# A helical minibinder against a MoaD/ThiS family protein

Binding a mixed surface poses a problem of desolvation: apolar side chains gain from burial, while polar groups need partners to replace the water they lose. The site on this MoaD/ThiS family protein, from an unclassified Spirochaetota bacterium, was such a surface, with aromatic and aliphatic groups set among loops and charges. All structures and effects described here were computed, and none was confirmed by experiment.

Target: MRMNISVRIKFFSGIDKELKLNNYNPTTGITMDIPSGKRLKWTLKTAGMKTFSNYAFFRNGERIGLWAKLRDGDEVSCLKPSGGG

Starting binder: MEALIKGFLGSPNSDRKKSFLEFARRMFKRLGKSEESFEKFAKELVKLYKKYKKNSSRKEIFKEYRKLVKKFLGKKSIPYKFSGSLFGDVFN

Predicted starting complex, target first:
Amino acid sequence: MRMNISVRIKFFSGIDKELKLNNYNPTTGITMDIPSGKRLKWTLKTAGMKTFSNYAFFRNGERIGLWAKLRDGDEVSCLKPSGGG
Amino acid sequence: MEALIKGFLGSPNSDRKKSFLEFARRMFKRLGKSEESFEKFAKELVKLYKKYKKNSSRKEIFKEYRKLVKKFLGKKSIPYKFSGSLFGDVFN
Repeated sequence: MRMNISVRIKFFSGIDKELKLNNYNPTTGITMDIPSGKRLKWTLKTAGMKTFSNYAFFRNGERIGLWAKLRDGDEVSCLKPSGGG
Repeated sequence: MEALIKGFLGSPNSDRKKSFLEFARRMFKRLGKSEESFEKFAKELVKLYKKYKKNSSRKEIFKEYRKLVKKFLGKKSIPYKFSGSLFGDVFN
């Protein structure tokens, strides 16, 4: 079992600005080394997110929930439903 | 890399356009589609962006964008289902 894993979170549709993530780079996303076995919600909170309810999360084309365990090399995409469009 | 794509990636918000293209490439790979198919999609997307910049209405461009995404990735794909919110990453 590895102690840490590397994961990446990417935000689309200006979600980073809604969350006031001032250092966000869309090219790289937020790259994190986290303890093995951590779930998506813990990881998002550690990245600075305070609210989750209006977003959908995807890994490898699959919708995942906040309690999904992350794996080394995972890239999670944060999208929001088409609202106001 | 064609001059067409260079112009698109050199325009304002290039980082978000790159992020969108990387997301789309991943979706092509997961659907078992070739790199050539992704490149064709990317070229058509850039042509649509240039059409938008030359005074086409945003509403009309959005319809064309959705048709393009549906053509290459299908109506059940994540980029199509979330097309309304993803549109702004490409067409600002």

The binder met the site through helices 2 and 5. Each candidate carried mutations in the binder and was compared with the parent, the best design up to that point.

## The polar rim

The first candidate combined S19K and D89N. S19 had rested against target P26 and hydrogen-bonded to its backbone, while D89 lay against target F12 and bonded to the backbone of S13. The predicted effect on binding was strongly unfavorable, and no reliable complex emerged. Lysine may have been too long for its place, or the aspartate's charge may have mattered.

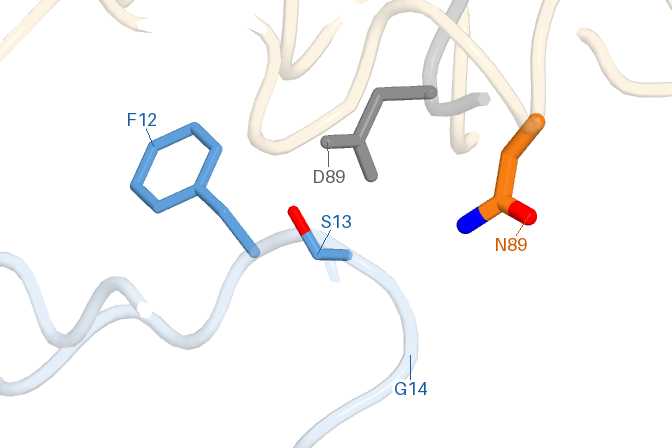
D89N laid onto the parent's pose near target F12, S13 and G14, with the old side chain gray, the new one orange and target residues blue. The close-ups each come from a single predicted structure, whose polar contacts are dashed; some don't hold up in repeat predictions, and the text doesn't count them.

E22D and G84A altered a salt bridge partner of target K10 and a glycine whose backbone bonded to target S82. Predicted binding was preserved, and the parent stayed. D22 still reached K10, whereas A84 only grazed S82, suggesting that the backbone bond contributed little.

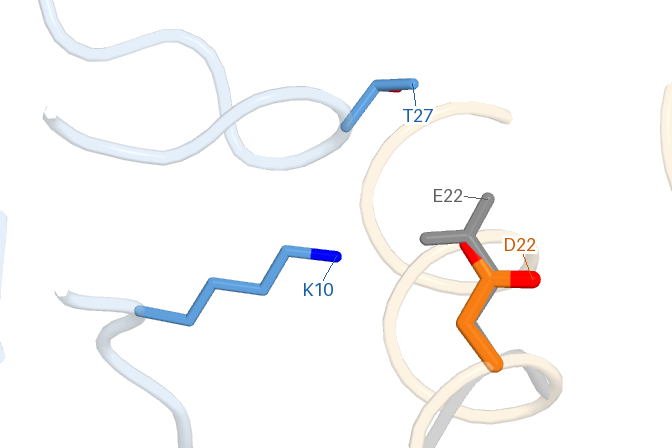
E22D beside target K10 and T27.

E2D changed a loop residue with no persistent target contact, and S19A removed the hydroxyl bonded to target P26. With both in place, the binder was predicted to bind better and became the parent. D2 remained uninvolved, while A19 still leaned on P26. A methyl group plausibly suited the apolar proline ring and cost less to desolvate, though S19A was not tested alone.

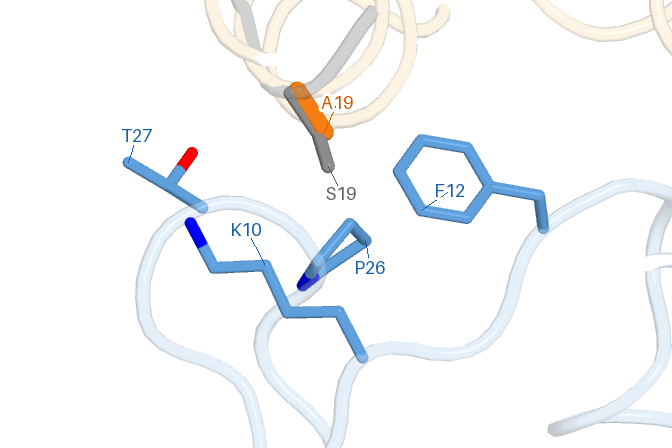
S19A among target K10, F12, P26 and T27.

## The apolar center and its borders

M27Y and I78N replaced a methionine lying against target G61 and an isoleucine covering target F58 and G61. The modelled outcome was a steep decline in binding, with no dependable arrangement of the chains. Tyrosine may have crowded the glycine loop, and asparagine would have brought a polar amide to an aromatic surface.

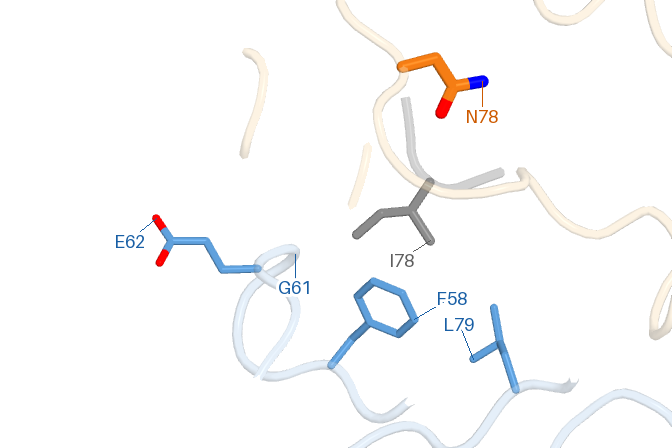
I78N laid onto the parent's pose near target F58, G61, E62 and L79.

A19L and M27L put leucines where alanine had touched target P26 and methionine had touched target G61. The pair was predicted to be highly unfavorable for binding, and the complex could not be placed with confidence. Both sites remained apolar, so shape was the likelier problem: leucine is larger than alanine and less adaptable than methionine.

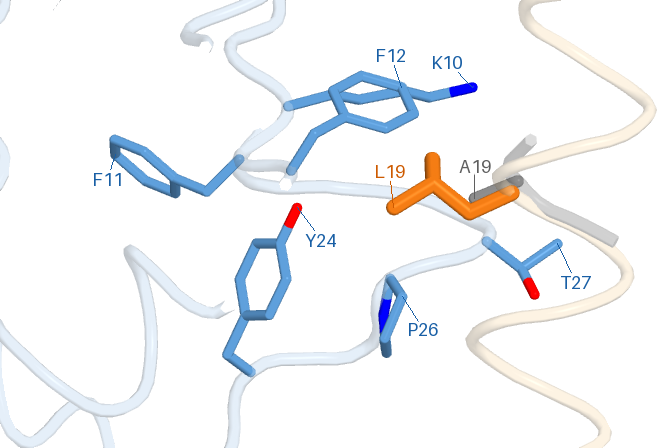
A19L laid onto the parent's pose near target K10, F12, P26 and T27.

The next candidate carried R16L, F20W, R26F and I78V. R16 had paired with target D16 and touched P26, close to the like charge of K17. F20 had brushed target F12, R26 had paired with target E75, and I78 had covered target F58 and G61. The computed effect was severely unfavorable, leaving no trustworthy structure. Lost charge pairs, added bulk and reduced cover for F58 were all possible causes.

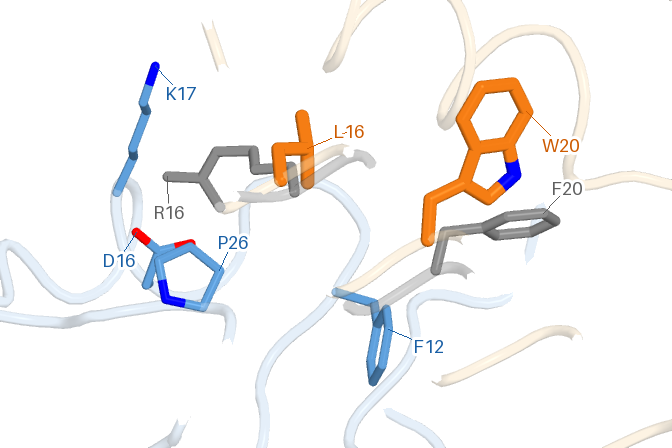
R16L and F20W laid onto the parent's pose near target F12, D16, K17 and P26.

D15S and F23S changed an aspartate against target P26 and a phenylalanine spanning target F12, S77 and L79. Predicted binding was greatly diminished, and the binding mode became uncertain. Loss of the ring was the likelier cause, since serine could hardly cover so broad an apolar patch.

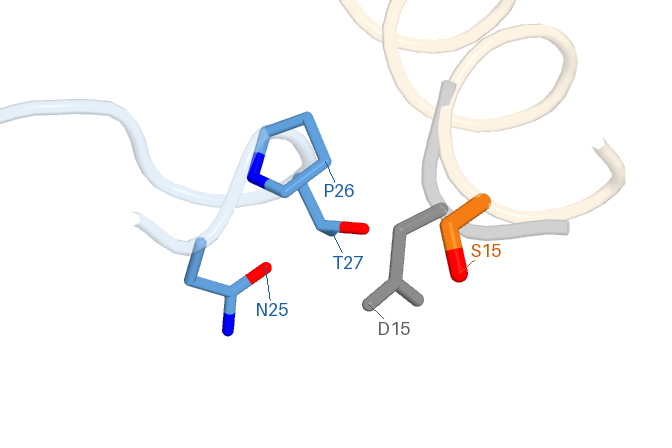
D15S beside target N25, P26 and T27.

## Helix 5 and the P26 loop

A19G removed the methyl against target P26, while S85T enlarged a serine that hydrogen-bonded to target S13 and the backbone of K80. This candidate was expected to bind worse than the parent. T85 kept the serine's bonds, but G19 only skimmed target F12, P26 and T27. Poorer filling and glycine's low helix propensity offered an explanation, although threonine's extra bulk could have contributed.

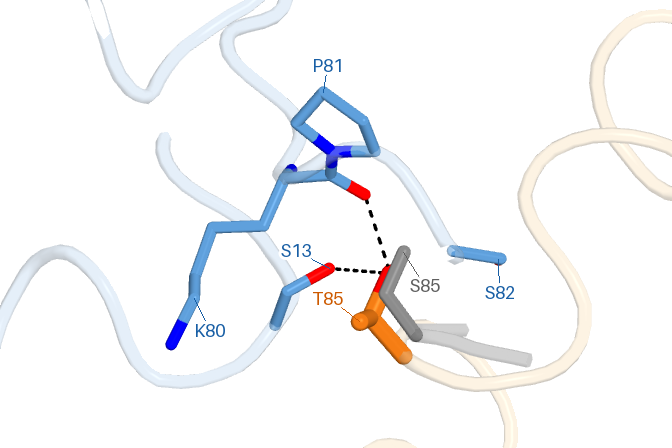
S85T among target S13, K80, P81 and S82.

R16Y and F82W replaced the salt bridge partner of target D16 and a ring nestled among target A56, F58, L79, K80 and P81. The predicted outcome was a decline in binding. Y16 still touched P26 but offered D16 only a hydrogen bond, and W82 reached the same residues as phenylalanine. The lost charge pair may have mattered, or the indole may have fitted less well.

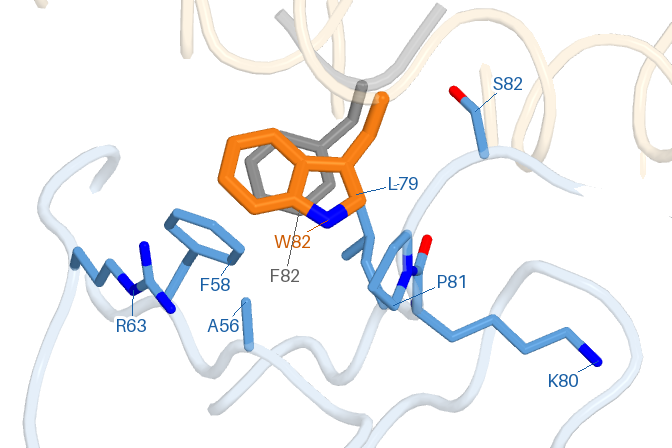
F82W among target A56, F58, L79, K80 and P81.

A19L and D89R enlarged the alanine against target P26 and reversed the charge beside target F12 and S13. Together they were strongly unfavorable for predicted binding, yielding no credible complex. Every candidate with a large residue at position 19 had now fared this way, suggesting a tight space. Arginine also could not accept a hydrogen bond from the target's backbone as aspartate could.

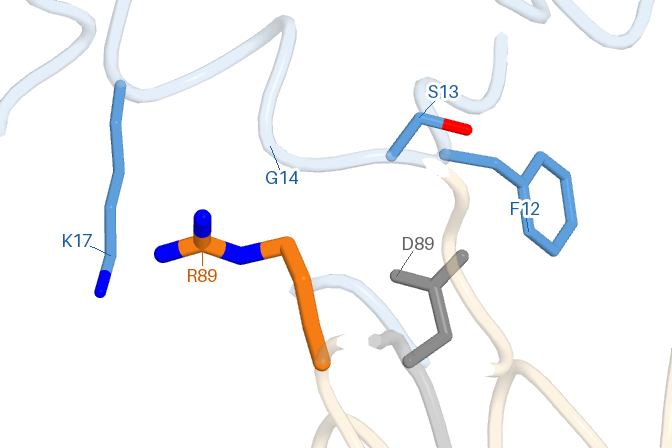
D89R laid onto the parent's pose near target F12, S13, G14 and K17.

## The two ends of helix 2

R26I and R30K replaced two arginines. R26 had paired with target E75, while R30 lay along target N60, G61 and E62, bonding to the N60 backbone and pairing with E62. The predicted effect was favorable, and this candidate became the parent. I26 settled against N60 and K30 kept the E62 salt bridge, although binder S85 lost a hydrogen bond to target S13. Compact packing may have been worth more than the E75 charge pair, but neither mutation was isolated.

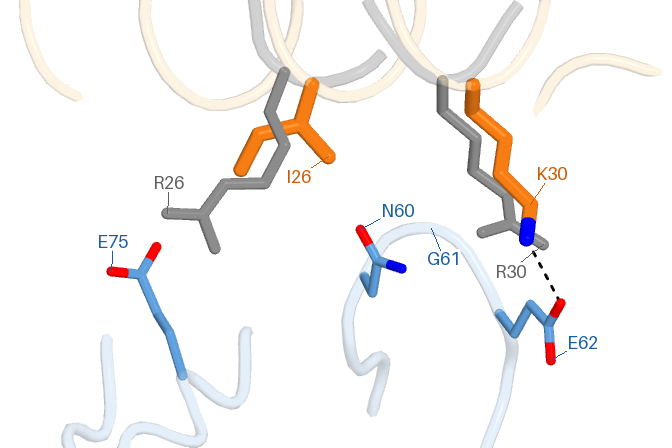
R26I and R30K near target N60, G61, E62 and E75.

D15P, K30R, E36K and V46A came together. D15 had touched target P26 and bonded to T27 through both backbone and side chain, K30 had paired with target E62, and E36 and V46 had no lasting target contacts. Predicted binding was enhanced, and all four were carried forward.

P15 kept the P26 contact and the backbone bond to T27. R30 lay against G61 and E62, with no salt bridge evident in this model, and K36 and A46 stayed out of the interface. Binder F23 gained contact with target F58, and binder S85 recovered its bond to target S13. Proline may have stiffened the start of helix 2, though the credit could not be divided.

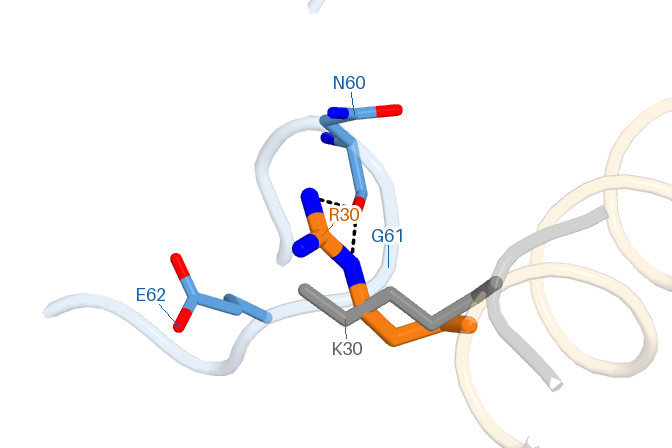
K30R beside target N60, G61 and E62.

S14G and S37A changed serines in helices 2 and 3, neither in sustained contact with the target. With these in place, the binder was predicted to bind better and became the parent. Neither new residue engaged the target, and binder F23 lost its contact with target F58. The contacts did not explain the gain.

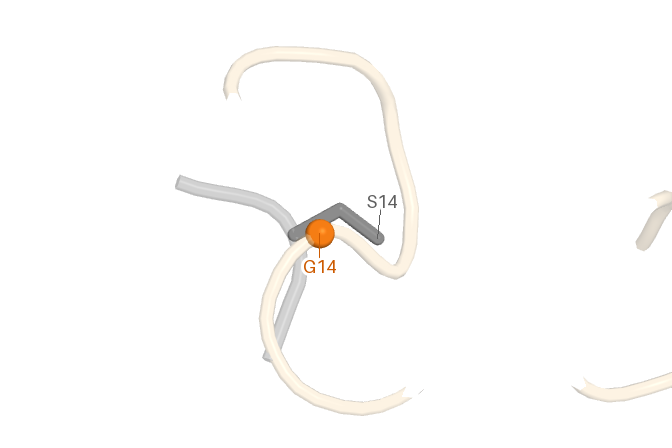
S14G, with no target residue close enough to be drawn.

## The flanks of the F12 patch and the supporting helices

E22Q and D89Y removed two negative charges, one paired with target K10 and the other beside target F12 and the S13 backbone. The modelled outcome was a decline in binding. Q22 hydrogen-bonded to K10, while Y89 bonded to the backbone of target F11 and lay against F12 and S13. Elsewhere, binder R16 lost its salt bridge to target D16, and binder S85 lost its backbone bond to S13. The bulky ring may have disturbed this polar network.

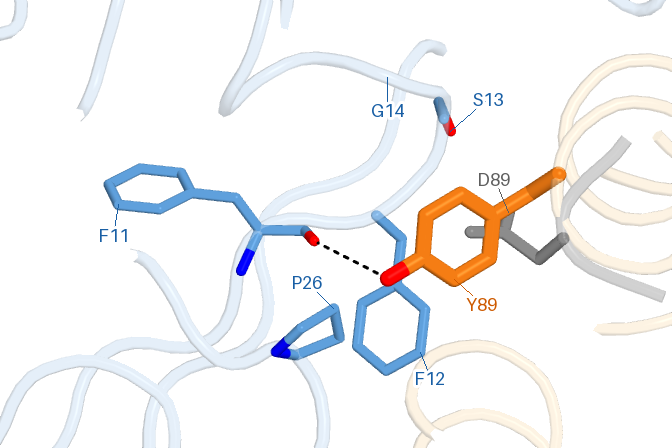
D89Y near target F11, F12, S13 and G14.

E22D and L31A shortened the partner of target K10 and a leucine that did not engage the target. The combination was neutral for predicted binding and was not kept. D22 now scarcely reached K10, A31 remained uninvolved, and binder K81 gained a backbone bond to target S82. The K10 salt bridge therefore seemed dispensable, unless the new bond compensated.

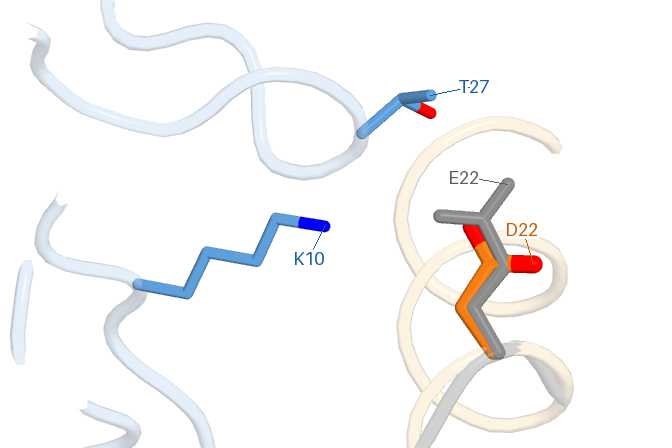
E22D near target K10 and T27.

R66K and P79L altered residues of helices 4 and 5 that lacked regular contact with the target. The computed effect was neutral, and the parent stayed. Both replacements remained outside the interface, and renewed contact between binder F23 and target F58 brought no evident benefit.

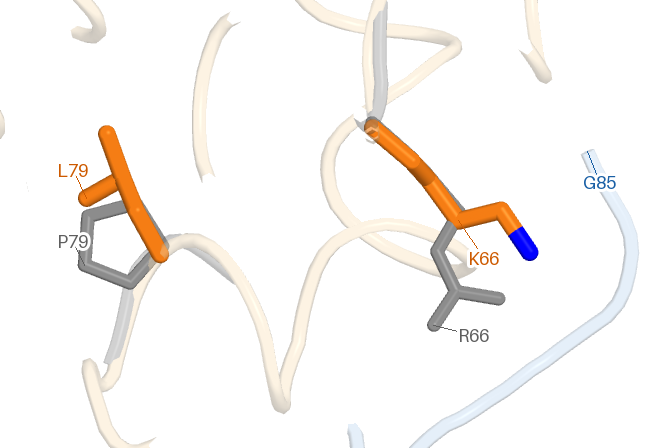
R66K and P79L, shown with target G85.

F20Y added a hydroxyl to a ring that grazed target F12, while K43R changed a residue away from the interface. Predicted binding was preserved, and neither mutation was adopted. Y20 touched F12 just as lightly and R43 found no partner, consistent with peripheral roles.

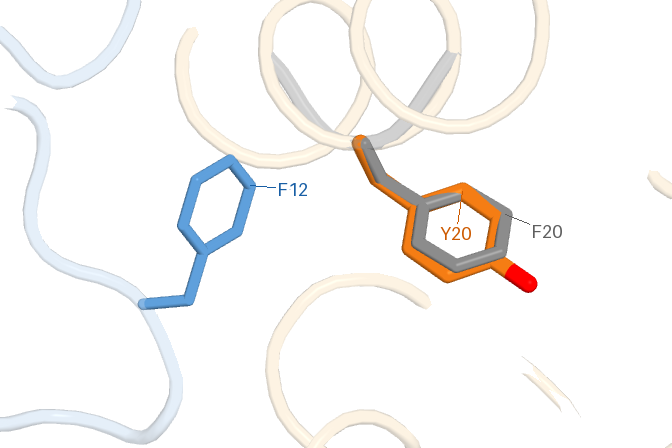
F20Y beside target F12.

F23Y, M27V, R30Y and D89L altered both helices. F23 had covered target F12, S77 and L79, and M27 had met target G61. R30 had bonded to the target's N60 backbone and paired with E62, while D89 had touched target F12 and bonded to the S13 backbone. The binder was predicted to bind far worse, and no convincing complex formed. A buried hydroxyl, a shorter branched side chain and lost polar partners could each have contributed.

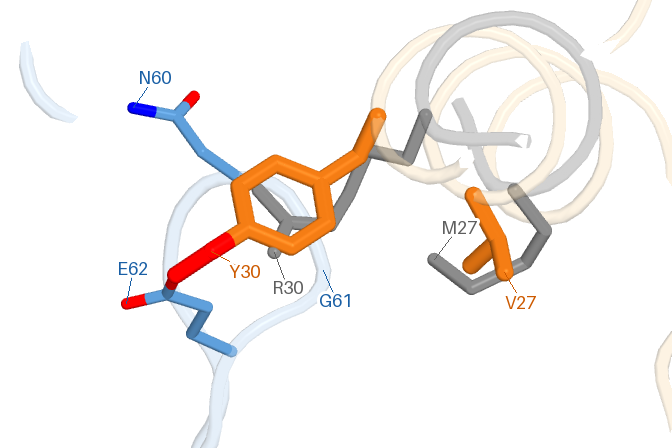
M27V and R30Y beside target N60, G61 and E62.

## The assembled interface

The best design was the candidate that introduced S14G and S37A. It also carried E2D, D15P, S19A, R26I, E36K and V46A, with position 30 restored to arginine. Its interface was modelled with confidence, and its predicted binding was far better than that of the starting binder.

Final binder: MDALIKGFLGSPNGPRKKAFLEFARIMFKRLGKSEKAFEKFAKELAKLYKKYKKNSSRKEIFKEYRKLVKKFLGKKSIPYKFSGSLFGDVFN

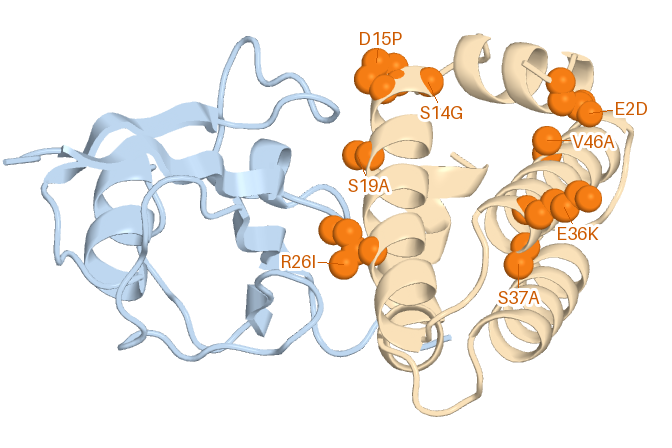
The final complex, with the target pale blue, the binder pale orange and side chains that differ from the start as orange spheres.

## What the target wanted

The predictions favored an apolar center, with binder F23 and L86 over target F12 and L79, and binder I78 and F82 against target F58. Flexible M27 suited target G61, and compact I26 suited N60. Beside target P26, the favored design had proline at position 15 and alanine at 19.

At the rim, the predictions favored binder R16 opposite target D16, arginine or lysine at 30 opposite target E62, and binder S85 and D89 bonding to target S13. Position 22 accepted either acidic residue, and position 20 tolerated tyrosine.

The changes to avoid were glycine or a large residue at 19, polar groups at 23 or 78, and replacement of R16, M27 or D89, with tryptophan at 82 and threonine at 85 also suspect. Because mutations always came in groups, these preferences remained inferences about predicted binding.